The target was the chemotaxis phosphatase CheX-like domain-containing protein.

Target sequence: MKISAKYVNPFIEAGINVIKQIAGISVRRGHLSYKSKPEPSYGVCIIVGVYGFLTGQVVYSMKTEVAQRLVDKMLVGKSPQEKEILFIDTLGELANMITGNATAILNQRRDLSLNITTPAIATGDHLSISLVTKPTIILGLITQYGPIEVSVALEETEVLNEIETPTLKEI

Starting minibinder sequence: MLIITLNSGSKFYIPKTEFVKEKSDDEKLKPGEYFVLKENKIGDEDILTIEQYLVDESDEYKSRPRYKVPIDLSTVKSIVEVN

Modelled complex:
Amino acid sequence: MKISAKYVNPFIEAGINVIKQIAGISVRRGHLSYKSKPEPSYGVCIIVGVYGFLTGQVVYSMKTEVAQRLVDKMLVGKSPQEKEILFIDTLGELANMITGNATAILNQRRDLSLNITTPAIATGDHLSISLVTKPTIILGLITQYGPIEVSVALEETEVLNEIETPTLKEI
Amino acid sequence: MLIITLNSGSKFYIPKTEFVKEKSDDEKLKPGEYFVLKENKIGDEDILTIEQYLVDESDEYKSRPRYKVPIDLSTVKSIVEVN
Repeated sequence: MKISAKYVNPFIEAGINVIKQIAGISVRRGHLSYKSKPEPSYGVCIIVGVYGFLTGQVVYSMKTEVAQRLVDKMLVGKSPQEKEILFIDTLGELANMITGNATAILNQRRDLSLNITTPAIATGDHLSISLVTKPTIILGLITQYGPIEVSVALEETEVLNEIETPTLKEI
Repeated sequence: MLIITLNSGSKFYIPKTEFVKEKSDDEKLKPGEYFVLKENKIGDEDILTIEQYLVDESDEYKSRPRYKVPIDLSTVKSIVEVN
């Protein structure tokens, strides 16, 4: 099972474009890196599943302060109470838009059939997130408020006639 | 929405679709998106695993979760369903 760097570039493009569009924030790409056992670097993590020709997940990780600034920009005109209530849903919307646009680019440019799942969100210090597929390519979306770490763990889907037994990771 | 709170204060926010607490991995699911909570034992530890399944008409996707998040059940403070 392998991930190709060619599947990662649309996430950079979509991240820059979406964040500019919905939050009015300019974004620079960071360096790509690779991890065999990725853990989110920050206390906010948004997990989006990808399925179709590729299978796996994309994880967006950022400091709480960065997440708050993004949500504030996305919810201009809302009261502090409304922003607090909508915080999680707004983060999910952000990840949906980036991942949805990235997979749409892949579908168009490479004739792939990709869809995404509803985001799941984790918050807290020292989060440990176990990815179903490995290895992972890490990229940064650099904002004026701090980085958004994007972890792309996608691989070409195998056609299996056998049910794969789930494996639990010891914590 | 399902909110899992850990003793540390960390939280997992899981979209509400359908939840299966049973241990049967081979139970057939109708087409749709599912978040499955599994309770398993590894050695002496009880593990709560959050798995996301995409079930469609293709056999390619029915039996393989898209991602897993294992959680030591002893670290779970609460599991609350909210709208």

However plausible, all structures and binding effects reported here were computed, not measured.

Carrying S10W, the binder was predicted to attach to the target about as firmly as the starting design. Its S10, in strand 2, had only grazed target T123, G124, D125 and L127, so the replacement had little to disrupt. The tryptophan could not be placed reliably, and the starting design remained the incumbent.

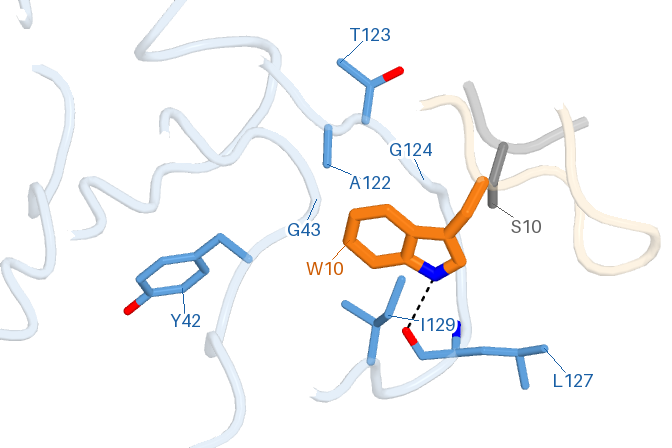
S10W near target T123, G124 and L127, with the old side chain in gray, the new one in orange and target residues in blue. Only one of the repeated predictions is pictured each time, with dashes for its possible hydrogen bonds; the description keeps to bonds found in a majority of the models.

The F12P/F35M variant's predicted binding fell below the incumbent's, and it was dropped. Binder F12, in strand 2, had rested against target A122, while F35, in strand 3, had only brushed target T118 and A120. Proline removes an aromatic surface and suits strands poorly, making F12P a plausible cause, but the variant's geometry was uncertain and neither replacement was tested alone.

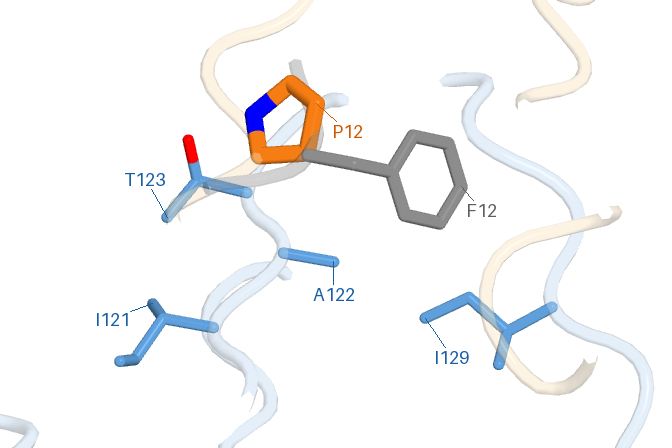
F12P with target I121, A122, T123 and I129.

Set against the incumbent, the S10Y variant was computed to be inferior and was not kept. The serine's light contacts around target G124 gave way to a tyrosine of uncertain position. The contacts did not explain the loss, nor did size alone, since the larger tryptophan had been tolerated.

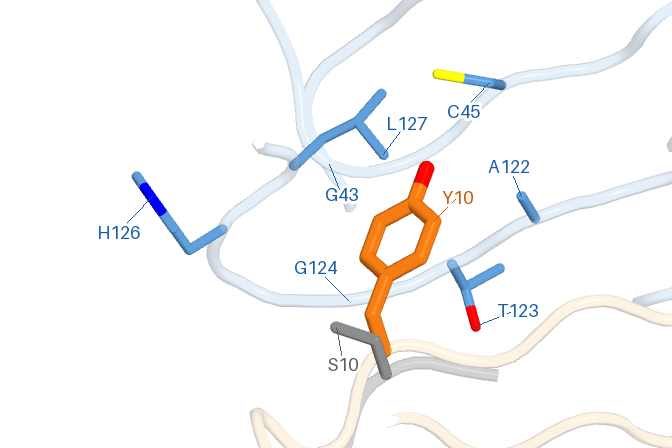
S10Y with target T123, G124, H126 and L127.

Next came L54G/Y61D: essentially no change in predicted binding, and the incumbent stayed. Binder L54, in strand 4, had lain against target Y51 and T117, and binder Y61, in a loop, had touched target G52 and hydrogen-bonded to its backbone. The result suggested that neither side chain was essential at this stage, although no dependable model showed how the variant sat.

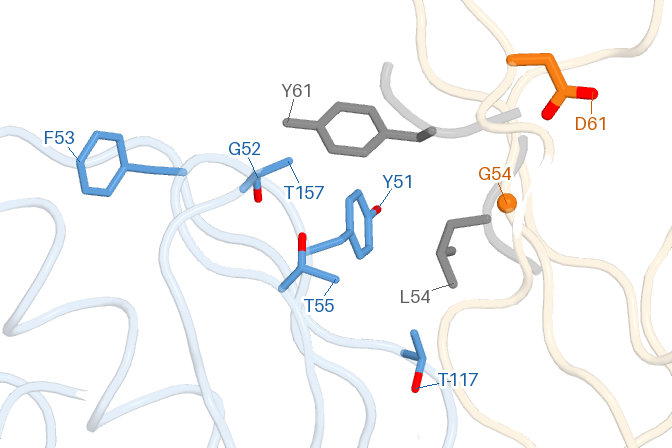
L54G/Y61D laid onto the incumbent's pose, near target Y51, G52 and T117.

P70I likely favored complex formation, and the variant became the incumbent. In binder strand 5, P70 had simply leaned on target S130, whereas I70 formed a backbone-to-backbone hydrogen bond with it. Proline lacks an amide hydrogen and restricts the chain, so its removal probably let the strand pair with this target loop. The binder also shifted, and its S10 gained a hydrogen bond to the backbone of target D125.

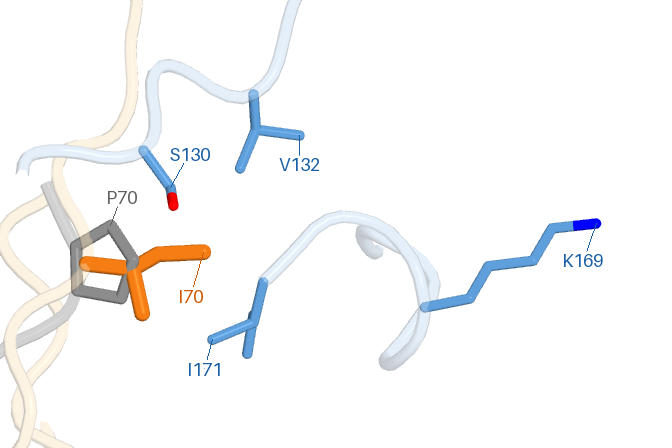
P70I with target S130 and V132.

Modeling suggested that, upon S10L, the binder lost much of its affinity, and the replacement was rejected. Leucine has no hydroxyl to maintain the new bond to target D125. That bond had been absent when tryptophan was tolerated, which may explain the difference, although the leucine's placement was unresolved.

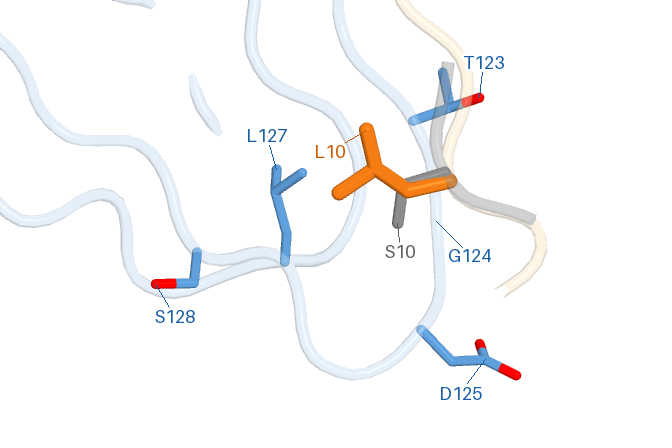
S10L with target T123, G124, D125 and L127.

With K41N/Y67E, the binder was expected to hold the target far less firmly, so the incumbent stood. Binder K41, in strand 3, had made no lasting contact, but Y67, in strand 5, had covered target I47, G49, Q57 and A120. A carboxylate would plausibly suit this largely nonpolar patch poorly. However, the variant had no reliable bound structure, and this round did not separate the two replacements.

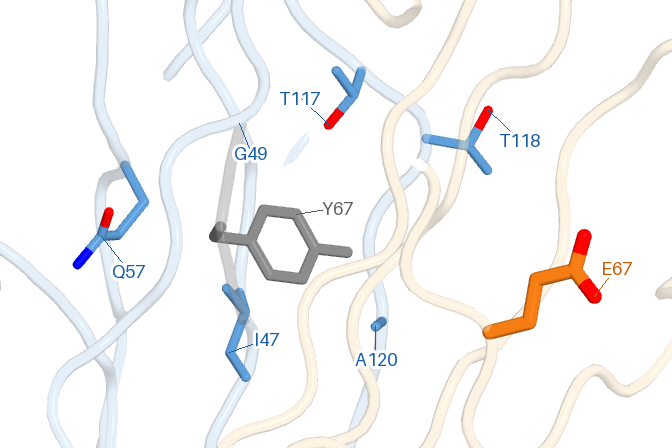
Y67E laid onto the incumbent's pose, near target I47, G49, Q57 and A120.

The L6F/R66V variant far outperformed the incumbent in predicted binding and took its place. In binder strand 1, L6 had lacked a stable contact, whereas F6 reached target S128 and I129. In strand 5, R66 had lain against target Y51, whereas V66 settled on target G49. The aromatic ring probably added buried surface, and the compact, strand-favoring valine may have fitted closely over the glycine, but their shares could not be separated here. Binder S8 and S10 also gained hydrogen bonds to the backbone of target H126, S10 gave up its bond to target D125, and binder F12 picked up target I121.

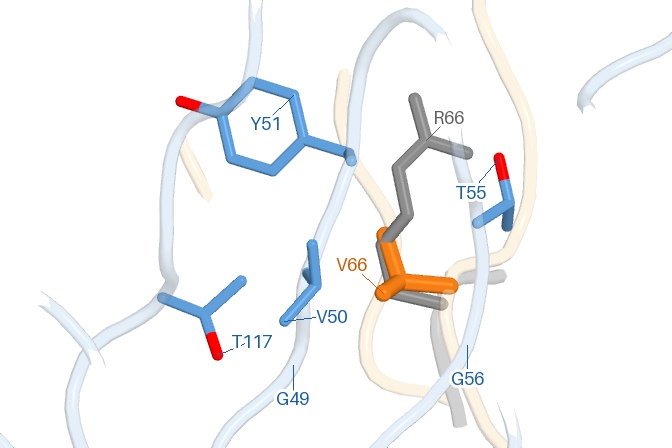
R66V with target G49, Y51, T55 and G56.

Compared with this incumbent, the S8D variant showed superior computed binding and was carried forward. The binder's loop residue S8 had hydrogen-bonded to the backbone of target H126, which D8 only skimmed. Elsewhere, binder R64 gained a hydrogen bond to target T55, while binder S10 and E33 lost theirs to target H126 and T118, respectively, and binder T75 left target S128. These changes offered no clear reason for the improvement.

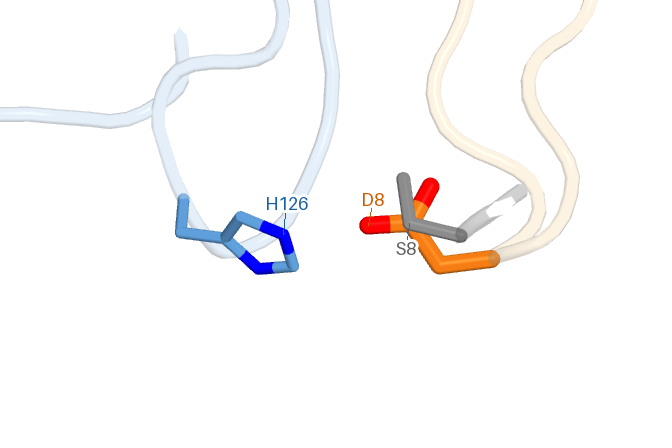
S8D with target H126.

I70V followed: no appreciable change in modeled binding, and I70 was retained. Both residues made the backbone hydrogen bond with target S130, although only isoleucine packed against target V132. As with P70I, this suggested that backbone pairing mattered more here than the reach of the side chain.

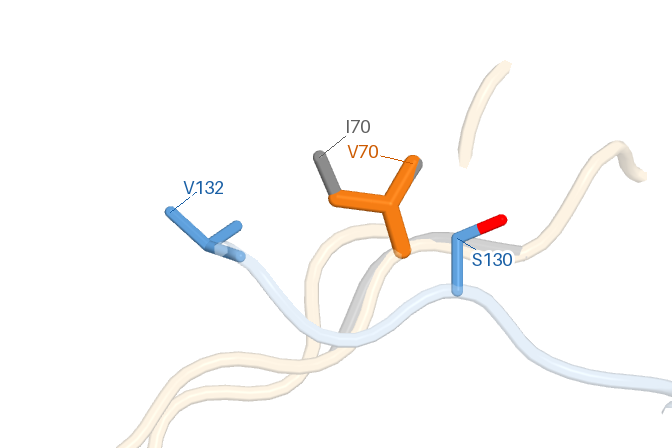
I70V with target S130 and V132.

Y67E, now on its own, was predicted to strongly disfavor complex formation and was discarded. The tyrosine had spanned target I47, G49 and Q57, but the glutamate kept only I47. Binder R64 and V66 also lost contact with target T157 and G49, respectively, and a restored hydrogen bond from binder E33 to target T118 did not compensate. The broad, uncharged ring thus appeared to seat strand 5 on the target's sheet, and its loss could account for the K41N/Y67E result.

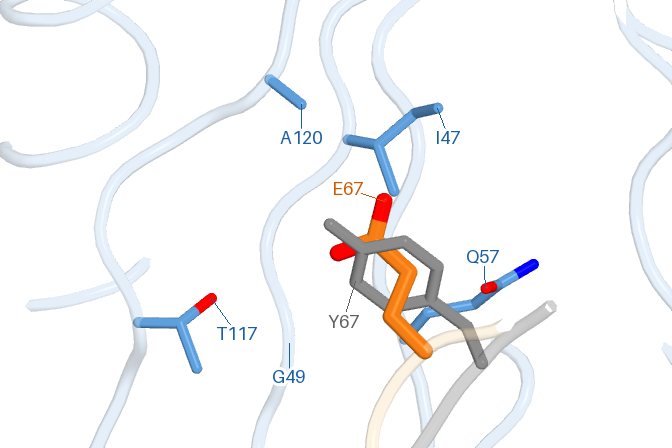
Y67E with target I47, G49 and Q57.

Upon V66R, the modeled binder lost affinity, so valine was kept. V66 had sat over target G49 and G56, whereas arginine lay against target Y51 and T55. Binder R64 meanwhile lost its hydrogen bond to target T55 and its contact with target T157. This reversal showed that valine contributed in its own right, probably because a short side chain suited the surface left open by the glycines. The separate effect of binder F6 remained untested.

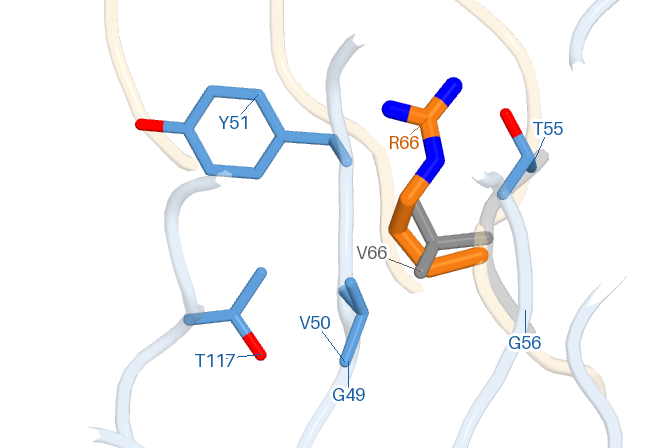
V66R with target G49, Y51, T55 and G56.

Carrying F12I, the binder was predicted to attach far less firmly, and the incumbent held. F12 had bridged target I47, A120, I121, A122 and I129, of which isoleucine reached only A122. The binder shifted, its Y61 and I71 parted from target G52 and I129, respectively, and its E33 regained the bond to target T118. Isoleucine is nonpolar and suits strands, so the loss implied that this hydrophobic patch needed the breadth of the ring.

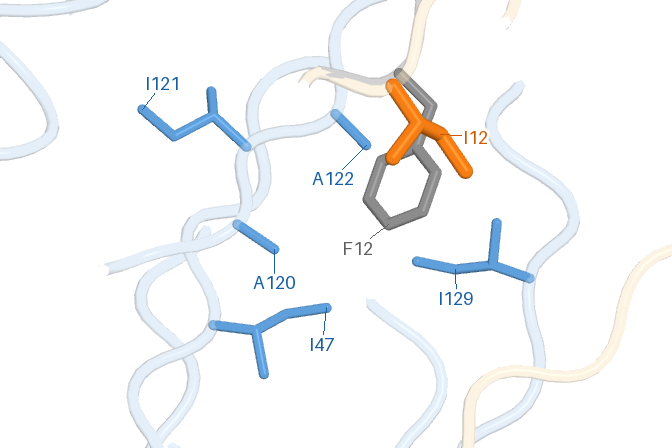
F12I with target I47, A120, I121, A122 and I129.

The E33K variant's computed binding paralleled that of the incumbent, which was retained. In binder strand 3, E33 had hydrogen-bonded to target Y51 and touched target T117, whereas lysine simply rested against that tyrosine. Tolerance of a charge reversal suggested that neither the negative charge nor the hydrogen bond was decisive.

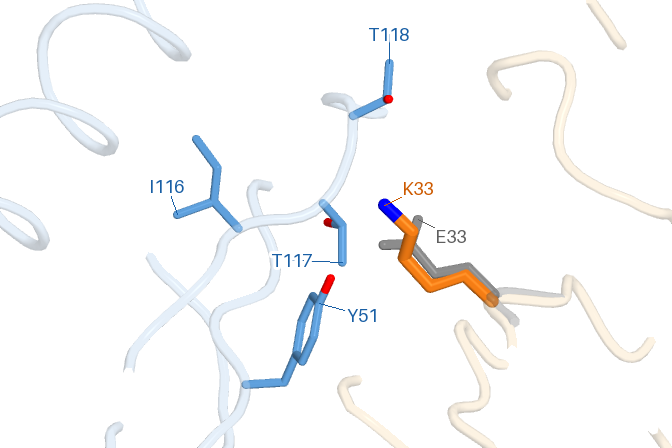
E33K with target Y51, T117 and T118.

When the E60I variant was set against the incumbent, its predicted binding was indistinguishable, and it was not adopted. Both residues at this binder loop position formed a backbone-to-backbone hydrogen bond with target L160. A contact made through the main chain was presumably indifferent to this exchange of a charged side chain for a nonpolar one.

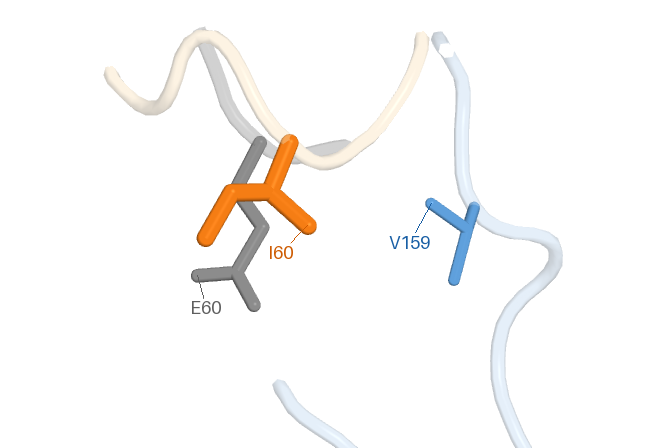
E60I with target V159.

Then came Q52Y: a worse binder by prediction, and glutamine was kept. In binder strand 4, both side chains lay against target T117, but with tyrosine present, binder E33 no longer did. The ring may have crowded this spot, although E33K had shed the same contact without penalty, so the cause remained uncertain.

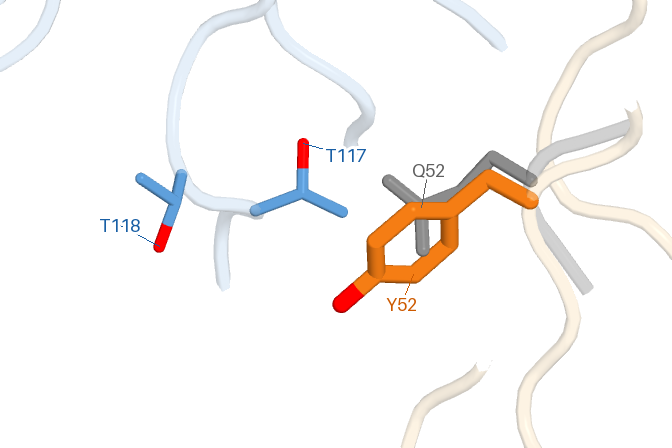
Q52Y with target T117 and T118.

The best design overall carried L6F/S8D/R66V/P70I. It was predicted to bind far better than the starting design, and its interface was modeled with confidence.

Final sequence: MLIITFNDGSKFYIPKTEFVKEKSDDEKLKPGEYFVLKENKIGDEDILTIEQYLVDESDEYKSRPVYKVIIDLSTVKSIVEVN

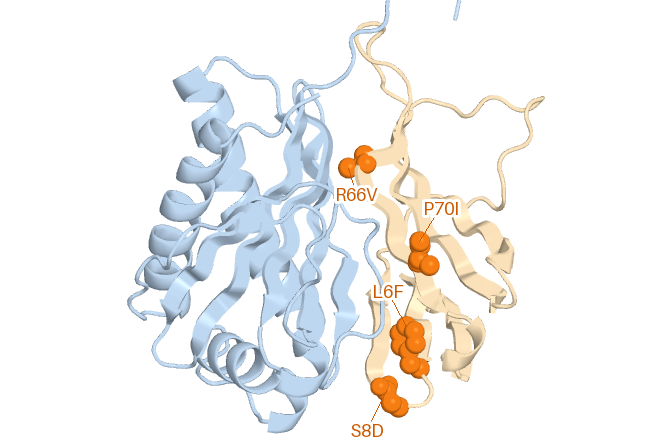
The whole final complex, with the target in pale blue, the binder in pale orange and side chains that differ from the start as orange spheres.

Taken together, the predictions favored a binder that covered the target's largely nonpolar strand surface with aromatic rings: F12 over target I47, A120 to A122 and the nearby loop residue I129, and Y67 over target I47, G49 and Q57. They also favored a compact valine at binder position 66, facing target G49 and G56, and isoleucine or valine at position 70, whose backbone could pair with target S130. Further backbone bonds joined binder K11, Y13, E60 and K68 to target T123, I121, L160 and V132, respectively. Binder D8 was preferred for unclear reasons, and F6 was supported only in combination with V66. Binder positions 33 and 60 tolerated the replacements tried, as did 54 and 61 in the starting design. In the binder, the predictions argued against giving up the ring at 12 or 67, and against arginine at 66, proline at 70, tyrosine at 52, and leucine or tyrosine in place of S10.